The target is a DUF1931 family protein from Actinacidiphila oryziradicis, possibly a single domain of it: MPVMAVSRFERFFRVAAELDVDKSDLKRYNDFISEKLYDLLLIAEATAKANGRDVLAPWDLPISKGLQESIHRFRDIDQEVELAPILQQLATYPPMDRAPSEETEARFPEIVGGLSLALAHAFKIIDPGVKNPQTKHWERAIAIFDLLL

We start from this 93-residue minibinder: NSSSLSKEERVRMFYRGNVRGLMELIEMGASEEELRIAKRVYRRVYRRHRYNPSDALYDDLFRELLRAGIDEEYARAYVEAAREAAEEIRREQ

Modelled complex:
């Protein structure tokens, strides 16, 4: 459902942090998600390699305490928003020497959901009054995530 | 103007283009089966071209998507997303 995908994305940000994120922000959102998931997968590949495995396992992913908390909060919000099915359809991975296992891939929607929740909260931390994140908010949020993830 | 792309640049071009393209197809109403097929074709074509974007790669991707039964409008959108992602990454150099 094409209209439903955009509306669920918008509803997620409204519910998560009272943000008015719209279709024009999807490009930046997709870029953020792909870059951060790729960064996690690079570390997971190094971990699998160091342990002599040819496939990435779920425990190879470096899920920080903060990201784990964001994943839990995403699950709660998503009972109402139902964004996870869209994230499942979007799920893919970059070319890698070690492919993620089926179990590892199954975690991608919730990891992306957690990153989305963390992004929403980062906008509010940067600017508590923001409703419609501008280019400066996106740049600052992304820069912070580049330092931590 | 760089003469060659690093491995990391090629990987990022592949991934950014793929994620953007899949979101476009989802918004246009592509079915779950069509998305699965598109993902498979995209990866196969990029691998065939050693993940090195070019007009030849984009032409091949378009043809292979059509051959696999993907609607022409979807195939065009997917290829354009891939092209735009690669161009943006080159500009970031």

The site on the target has a helical stretch, with K27, D31, E35 and D39 alongside S34 and Y38, and a second stretch running from Q89 and L90 into the loop that carries T92, Y93, P94 and P95. The binder lays its first helix across both, while its second helix meets Q89 to Y93.

Every structure here is computed, and every effect on binding is a judgement from a model's assessment of the interface, with nothing measured. Replacements are always in the binder, and each variant is compared with the parent, the best design up to that point.

## Position 26

With I26->G, predicted affinity is much lower. The parent's isoleucine, on the first helix, rests against target Q89 and L90, and the variant cannot be placed reliably. Glycine probably costs both hydrophobic contact and helix stability.

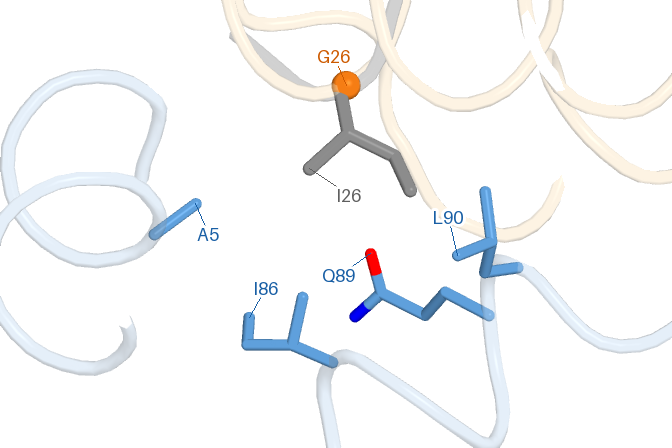
I26->G overlaid on the parent's pose near target Q89 and L90, with the old side chain gray, the new residue orange and the target blue. Dashes in these pictures mark polar contacts in a single prediction; the discussion ignores those that don't recur across predictions.

## Position 18

N18->K underperforms badly in silico. The asparagine hydrogen-bonds to target T92, whereas lysine leaves the binding mode uncertain. A long, charged side chain may be a poor substitute for a compact amide beside this loop.

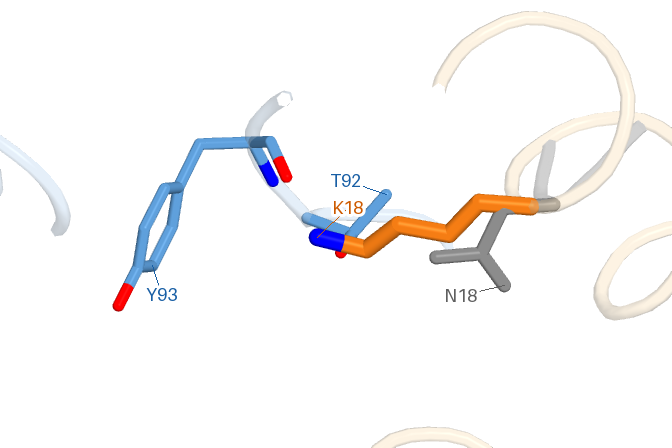
N18->K overlaid on the parent's pose, beside target T92 and Y93.

## Positions 18, 20 and 29

The modelled interface deteriorates sharply with N18->R/R20->H/G29->M. In the parent, N18 bonds to target T92, R20 forms a salt bridge with target D31 despite lying near K27, and the loop residue G29 only grazes target P2. No dependable pose emerges, and we cannot apportion the blame.

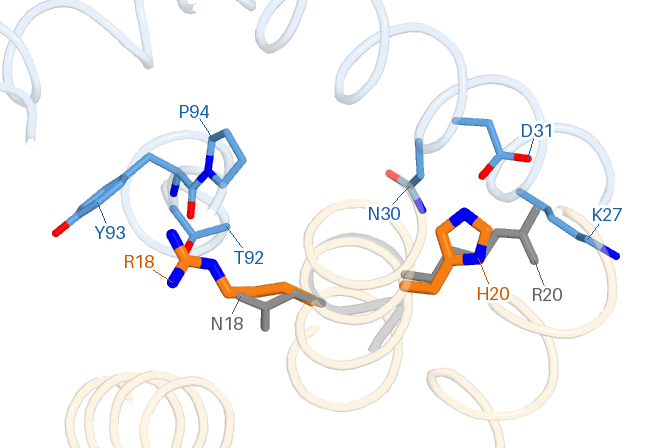
R20->H and N18->R on the parent's pose, with target K27, D31 and T92.

## Positions 8, 39 and 43

E8->Q/K39->R/R43->K gives far lower predicted affinity, with no trustworthy complex. Binder E8 hardly reaches target Y38, but on the second helix K39 bonds to the backbone of target Q89 and A91, and R43 to that of Y93. Both swaps there preserve charge, so reach and geometry may matter, though no replacement is isolated.

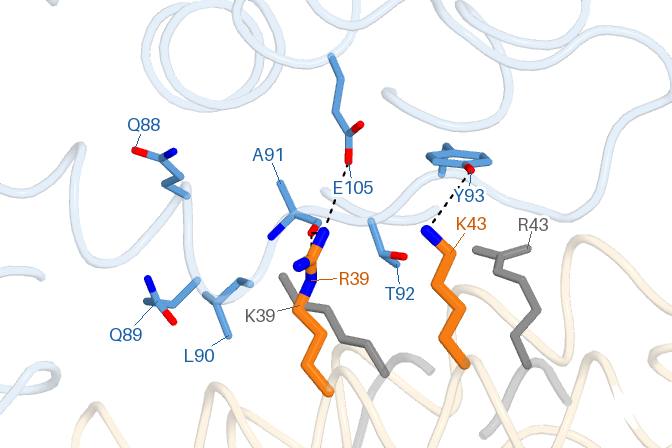
K39->R and R43->K beside target Q89, A91 and Y93.

## Positions 8, 23 and 26

E8->Q/M23->F/I26->R falls far behind the parent in silico. Besides the peripheral E8, it alters M23, which lies against target N30 and L90, and I26, against Q89 and L90. The pose is again unresolved. A rigid ring and a charge may disturb the packing around L90.

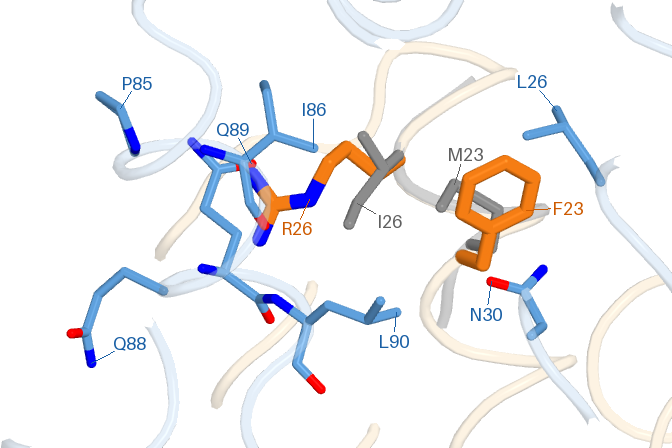
I26->R and M23->F on the parent's pose, near target N30, Q89 and L90.

## Position 15

Predicted affinity is lower for Y15->W. The tyrosine, midway along the first helix, nestles among target S34, Y38, T92, Y93 and P94. Tryptophan keeps these neighbours and adds L37, but loses a hydrogen bond to the T92 backbone. The larger ring may fit this space less comfortably.

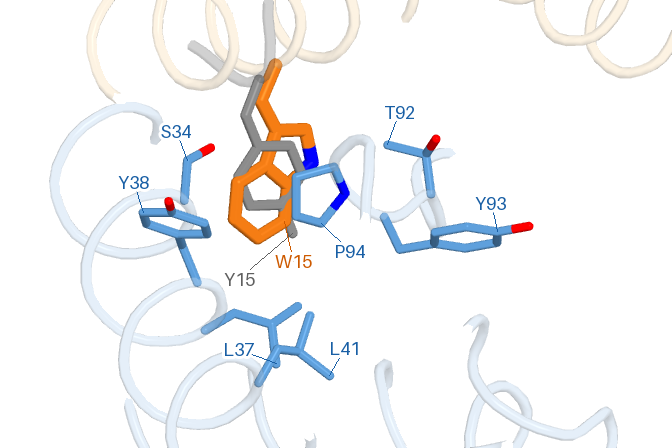
Y15->W among target S34, L37, Y38, T92 and P94.

## Position 32

E32->D outperforms the parent in silico. The glutamate, on the second helix, has no consistent partner, while aspartate hydrogen-bonds to target Q89. The shorter chain plausibly holds the same charge in a more useful place. This variant becomes the parent.

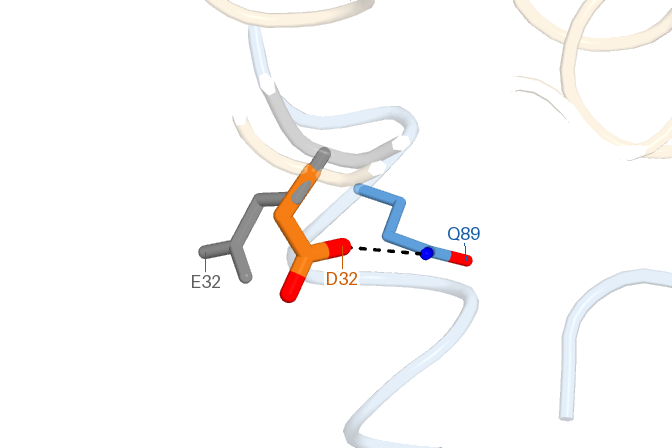
E32->D beside target Q89.

## Position 8

With E8->D, the modelled interface deteriorates. Aspartate gains a hydrogen bond to target Y38, which glutamate only brushes, but farther along the helix binder V19 loses target S34 and binder M23 loses target N30. The new bond may come at the price of shifting the helix.

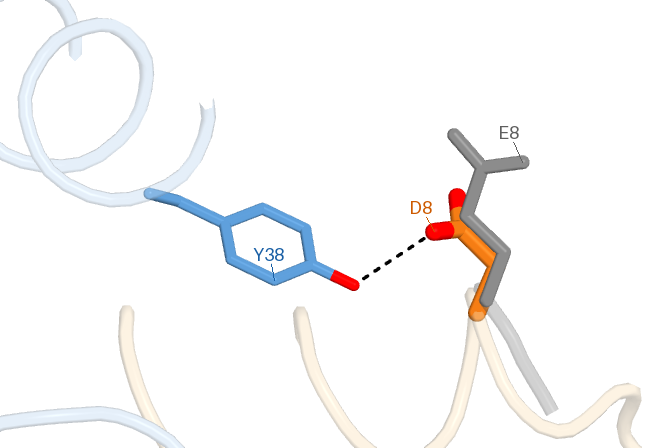
E8->D beside target Y38.

## Position 43

R43->L lowers predicted affinity greatly. Arginine lies against target Y93 and bonds to its backbone; leucine makes no lasting contact. Binder L22 and I26 also lose target T92 and Q89, respectively. This suggests that the long hydrogen-bond donor helps anchor the binder on the loop.

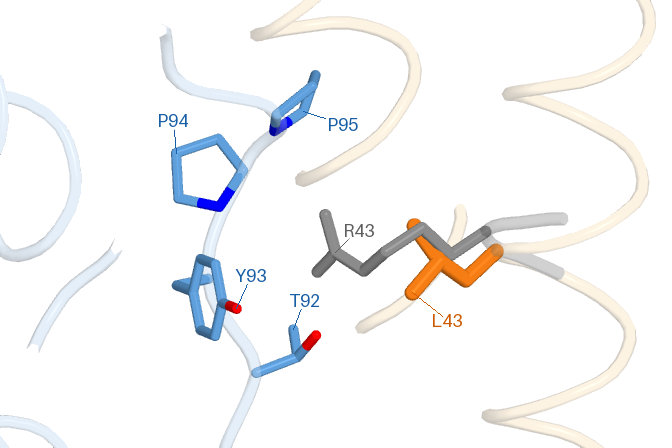
R43->L near target T92, Y93 and P94.

## Position 35

In silico, L35->R underperforms by a wide margin. On the second helix, leucine's packing against target Q89 gives way to a hydrogen bond from arginine. Meanwhile binder D32 loses its own bond to Q89, and binder L22 loses target T92. Arginine seems to displace useful contacts.

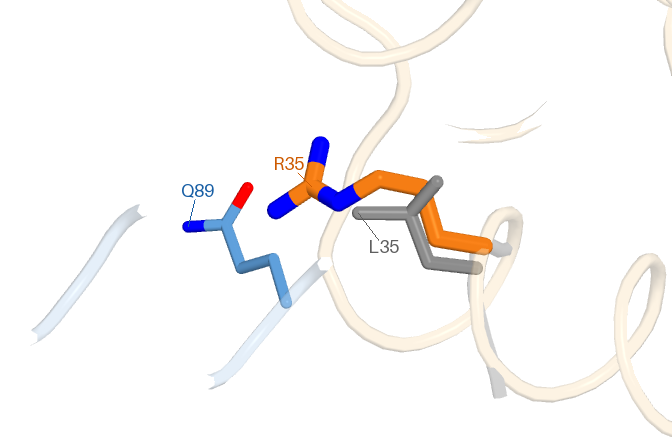
L35->R beside target Q89.

## Position 22

The modelled interface deteriorates severely with L22->F. Leucine, on the first helix, fits against target L90 and T92, but phenylalanine yields no convincing pose. Both are hydrophobic, so size or shape is the likely difficulty.

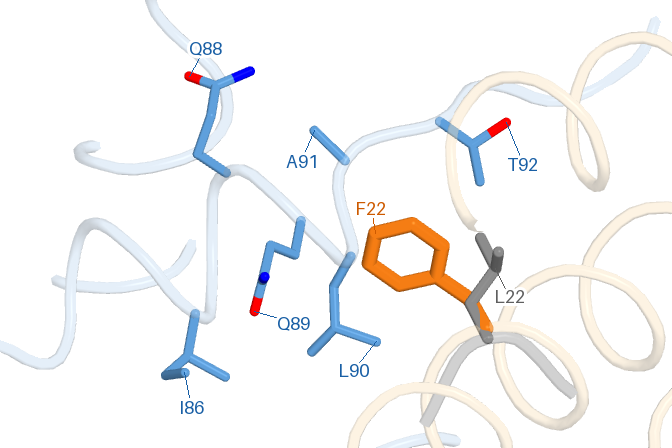
L22->F overlaid on the parent's pose, near target L90 and T92.

## Positions 14, 16 and 27

For F14->H/R16->E/E27->K, predicted affinity is far lower. In the parent, F14 covers target P94 and P95, R16 pairs with target E35, and E27 touches target V6 and pairs with K23. The variant has no reliable placement. Two charge reversals could turn attraction into repulsion, but we cannot separate them from the more polar ring at 14.

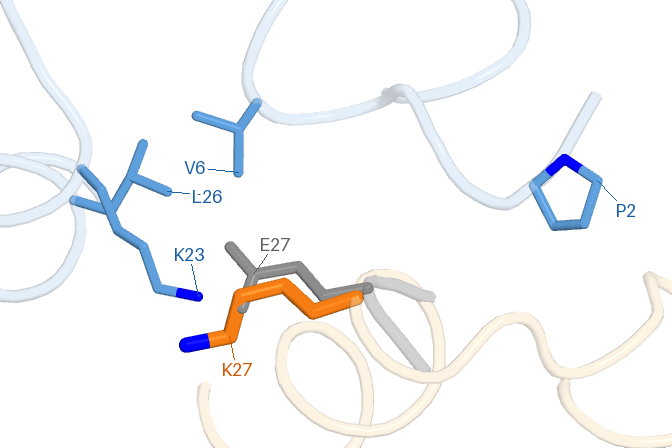
E27->K on the parent's pose, with target V6, K23 and L26.

## Position 27

E27->L raises predicted affinity. It gives up the salt bridge to target K23 for only light contact with target P2, A5, V6 and L26.

Elsewhere, binder Y15 moves its hydrogen bond from the backbone of target T92 to that of S34. The binder's V19 backbone bonds to target N30, and binder M23 reaches target Y29, while binder R16 loses target D31 and E35. Perhaps a nonpolar residue beside this largely nonpolar patch lets the helix settle differently. We carry L27 forward with D32.

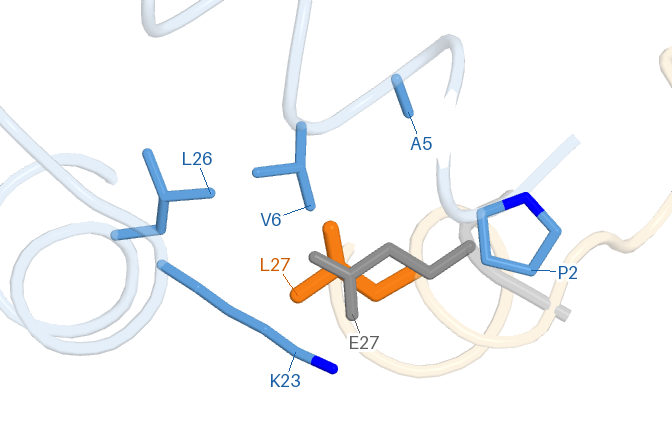
E27->L near target P2, A5, V6, K23 and L26.

## Positions 18, 27 and 32

N18->Q/L27->E/D32->E underperforms heavily in silico. Glutamine bonds to target T92, which asparagine now only skims. Binder E27 bonds to the backbone of target A5 and V6, and residue 32 touches target Q89 either way. Binder Y15, V19, M23 and R16 revert their recent changes in contacts.

The added hydrogen bonds do not explain the result. Undoing two earlier gains may, with glutamine's share unknown.

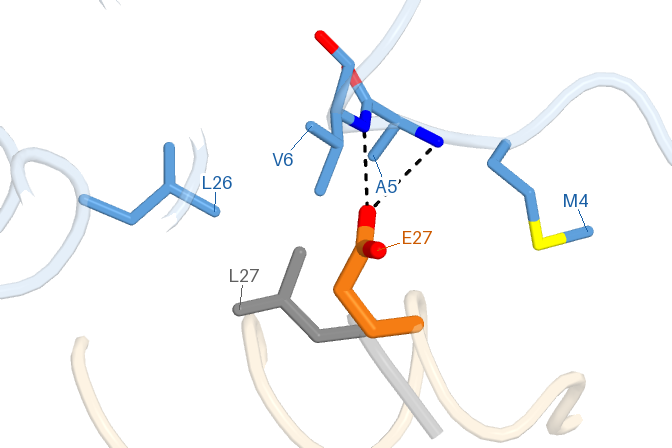
L27->E beside target A5, V6 and L26.

## Positions 11, 15 and 19

The modelled interface improves with V11->R/Y15->M/V19->F. Arginine keeps valine's contacts with target Y38 and P95, and adds P94, a salt bridge to E45 and a bond to the P95 backbone. Methionine retains most of tyrosine's neighbours, trading target S34 and its hydrogen bond for L37. Phenylalanine extends valine's packing from target S34 to N30, I33, L90 and A91.

Binder K7 and E8 also engage target D97 and Y38, respectively, though binder L22 and M23 shed some contacts. A slimmer residue at 15 may complement a larger one at 19, but the credit belongs to the set. All three enter the parent.

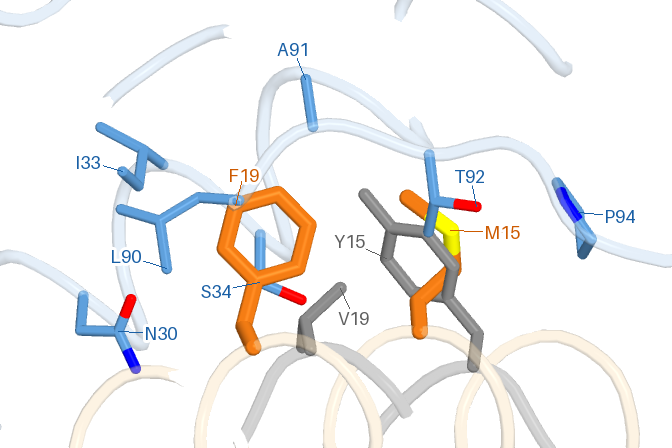
Y15->M and V19->F among target N30, I33, S34, L90, T92 and P94.

## Position 15 again

M15->H leaves predicted affinity essentially unchanged. Histidine touches target S34 and bonds to its backbone, while giving up methionine's contacts with L37 and T92. Gains and losses at neighbouring residues appear to balance too. The parent keeps methionine.

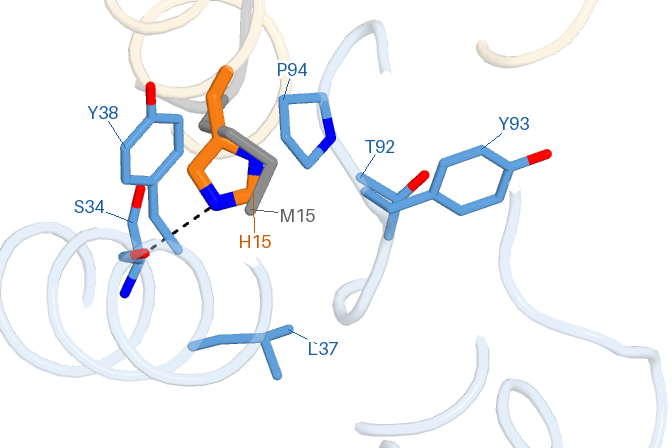
M15->H among target S34, L37, Y38, T92 and P94.

## The design and its target

The best design overall carries V11->R/Y15->M/V19->F/E27->L/E32->D. It far outperforms the start in silico, with a confidently predicted interface, and this is its sequence: NSSSLSKEERRRMFMRGNFRGLMELILMGASDEELRIAKRVYRRVYRRHRYNPSDALYDDLFRELLRAGIDEEYARAYVEAAREAAEEIRREQ

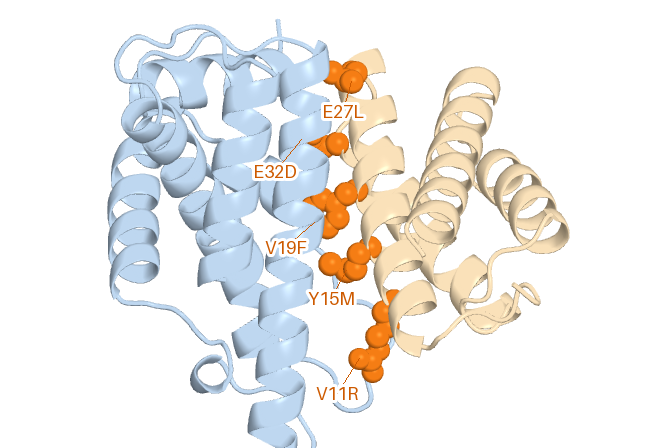
The final complex, with the target pale blue, the binder pale orange and side chains that differ from the start as orange spheres.

The predictions favor a first helix with nonpolar side chains spanning the target's helix and loop. Binder F14 covers P94 and P95, F19 bridges I33 and L90, and the aliphatic L22 and I26 meet L90. Position 15 accepts methionine or histidine beside Y38, while 27 prefers leucine to glutamate.

Around this core, they favor complementary polar groups. Binder R11, R12, R16 and R20 face the target's acidic E45, D39, E35 and D31, although none of these pairings is tested alone. The compact N18 and the long donors K39 and R43 hold the target's loop and the backbone just before it, and near target Q89 the binder does better with aspartate at 32 and leucine at 35.

The predictions argue against larger rings at 15 or 22, glycine at 26, lysine at 18, aspartate at 8 and leucine at 43. They also caution against gaining one hydrogen bond at the expense of the surrounding packing.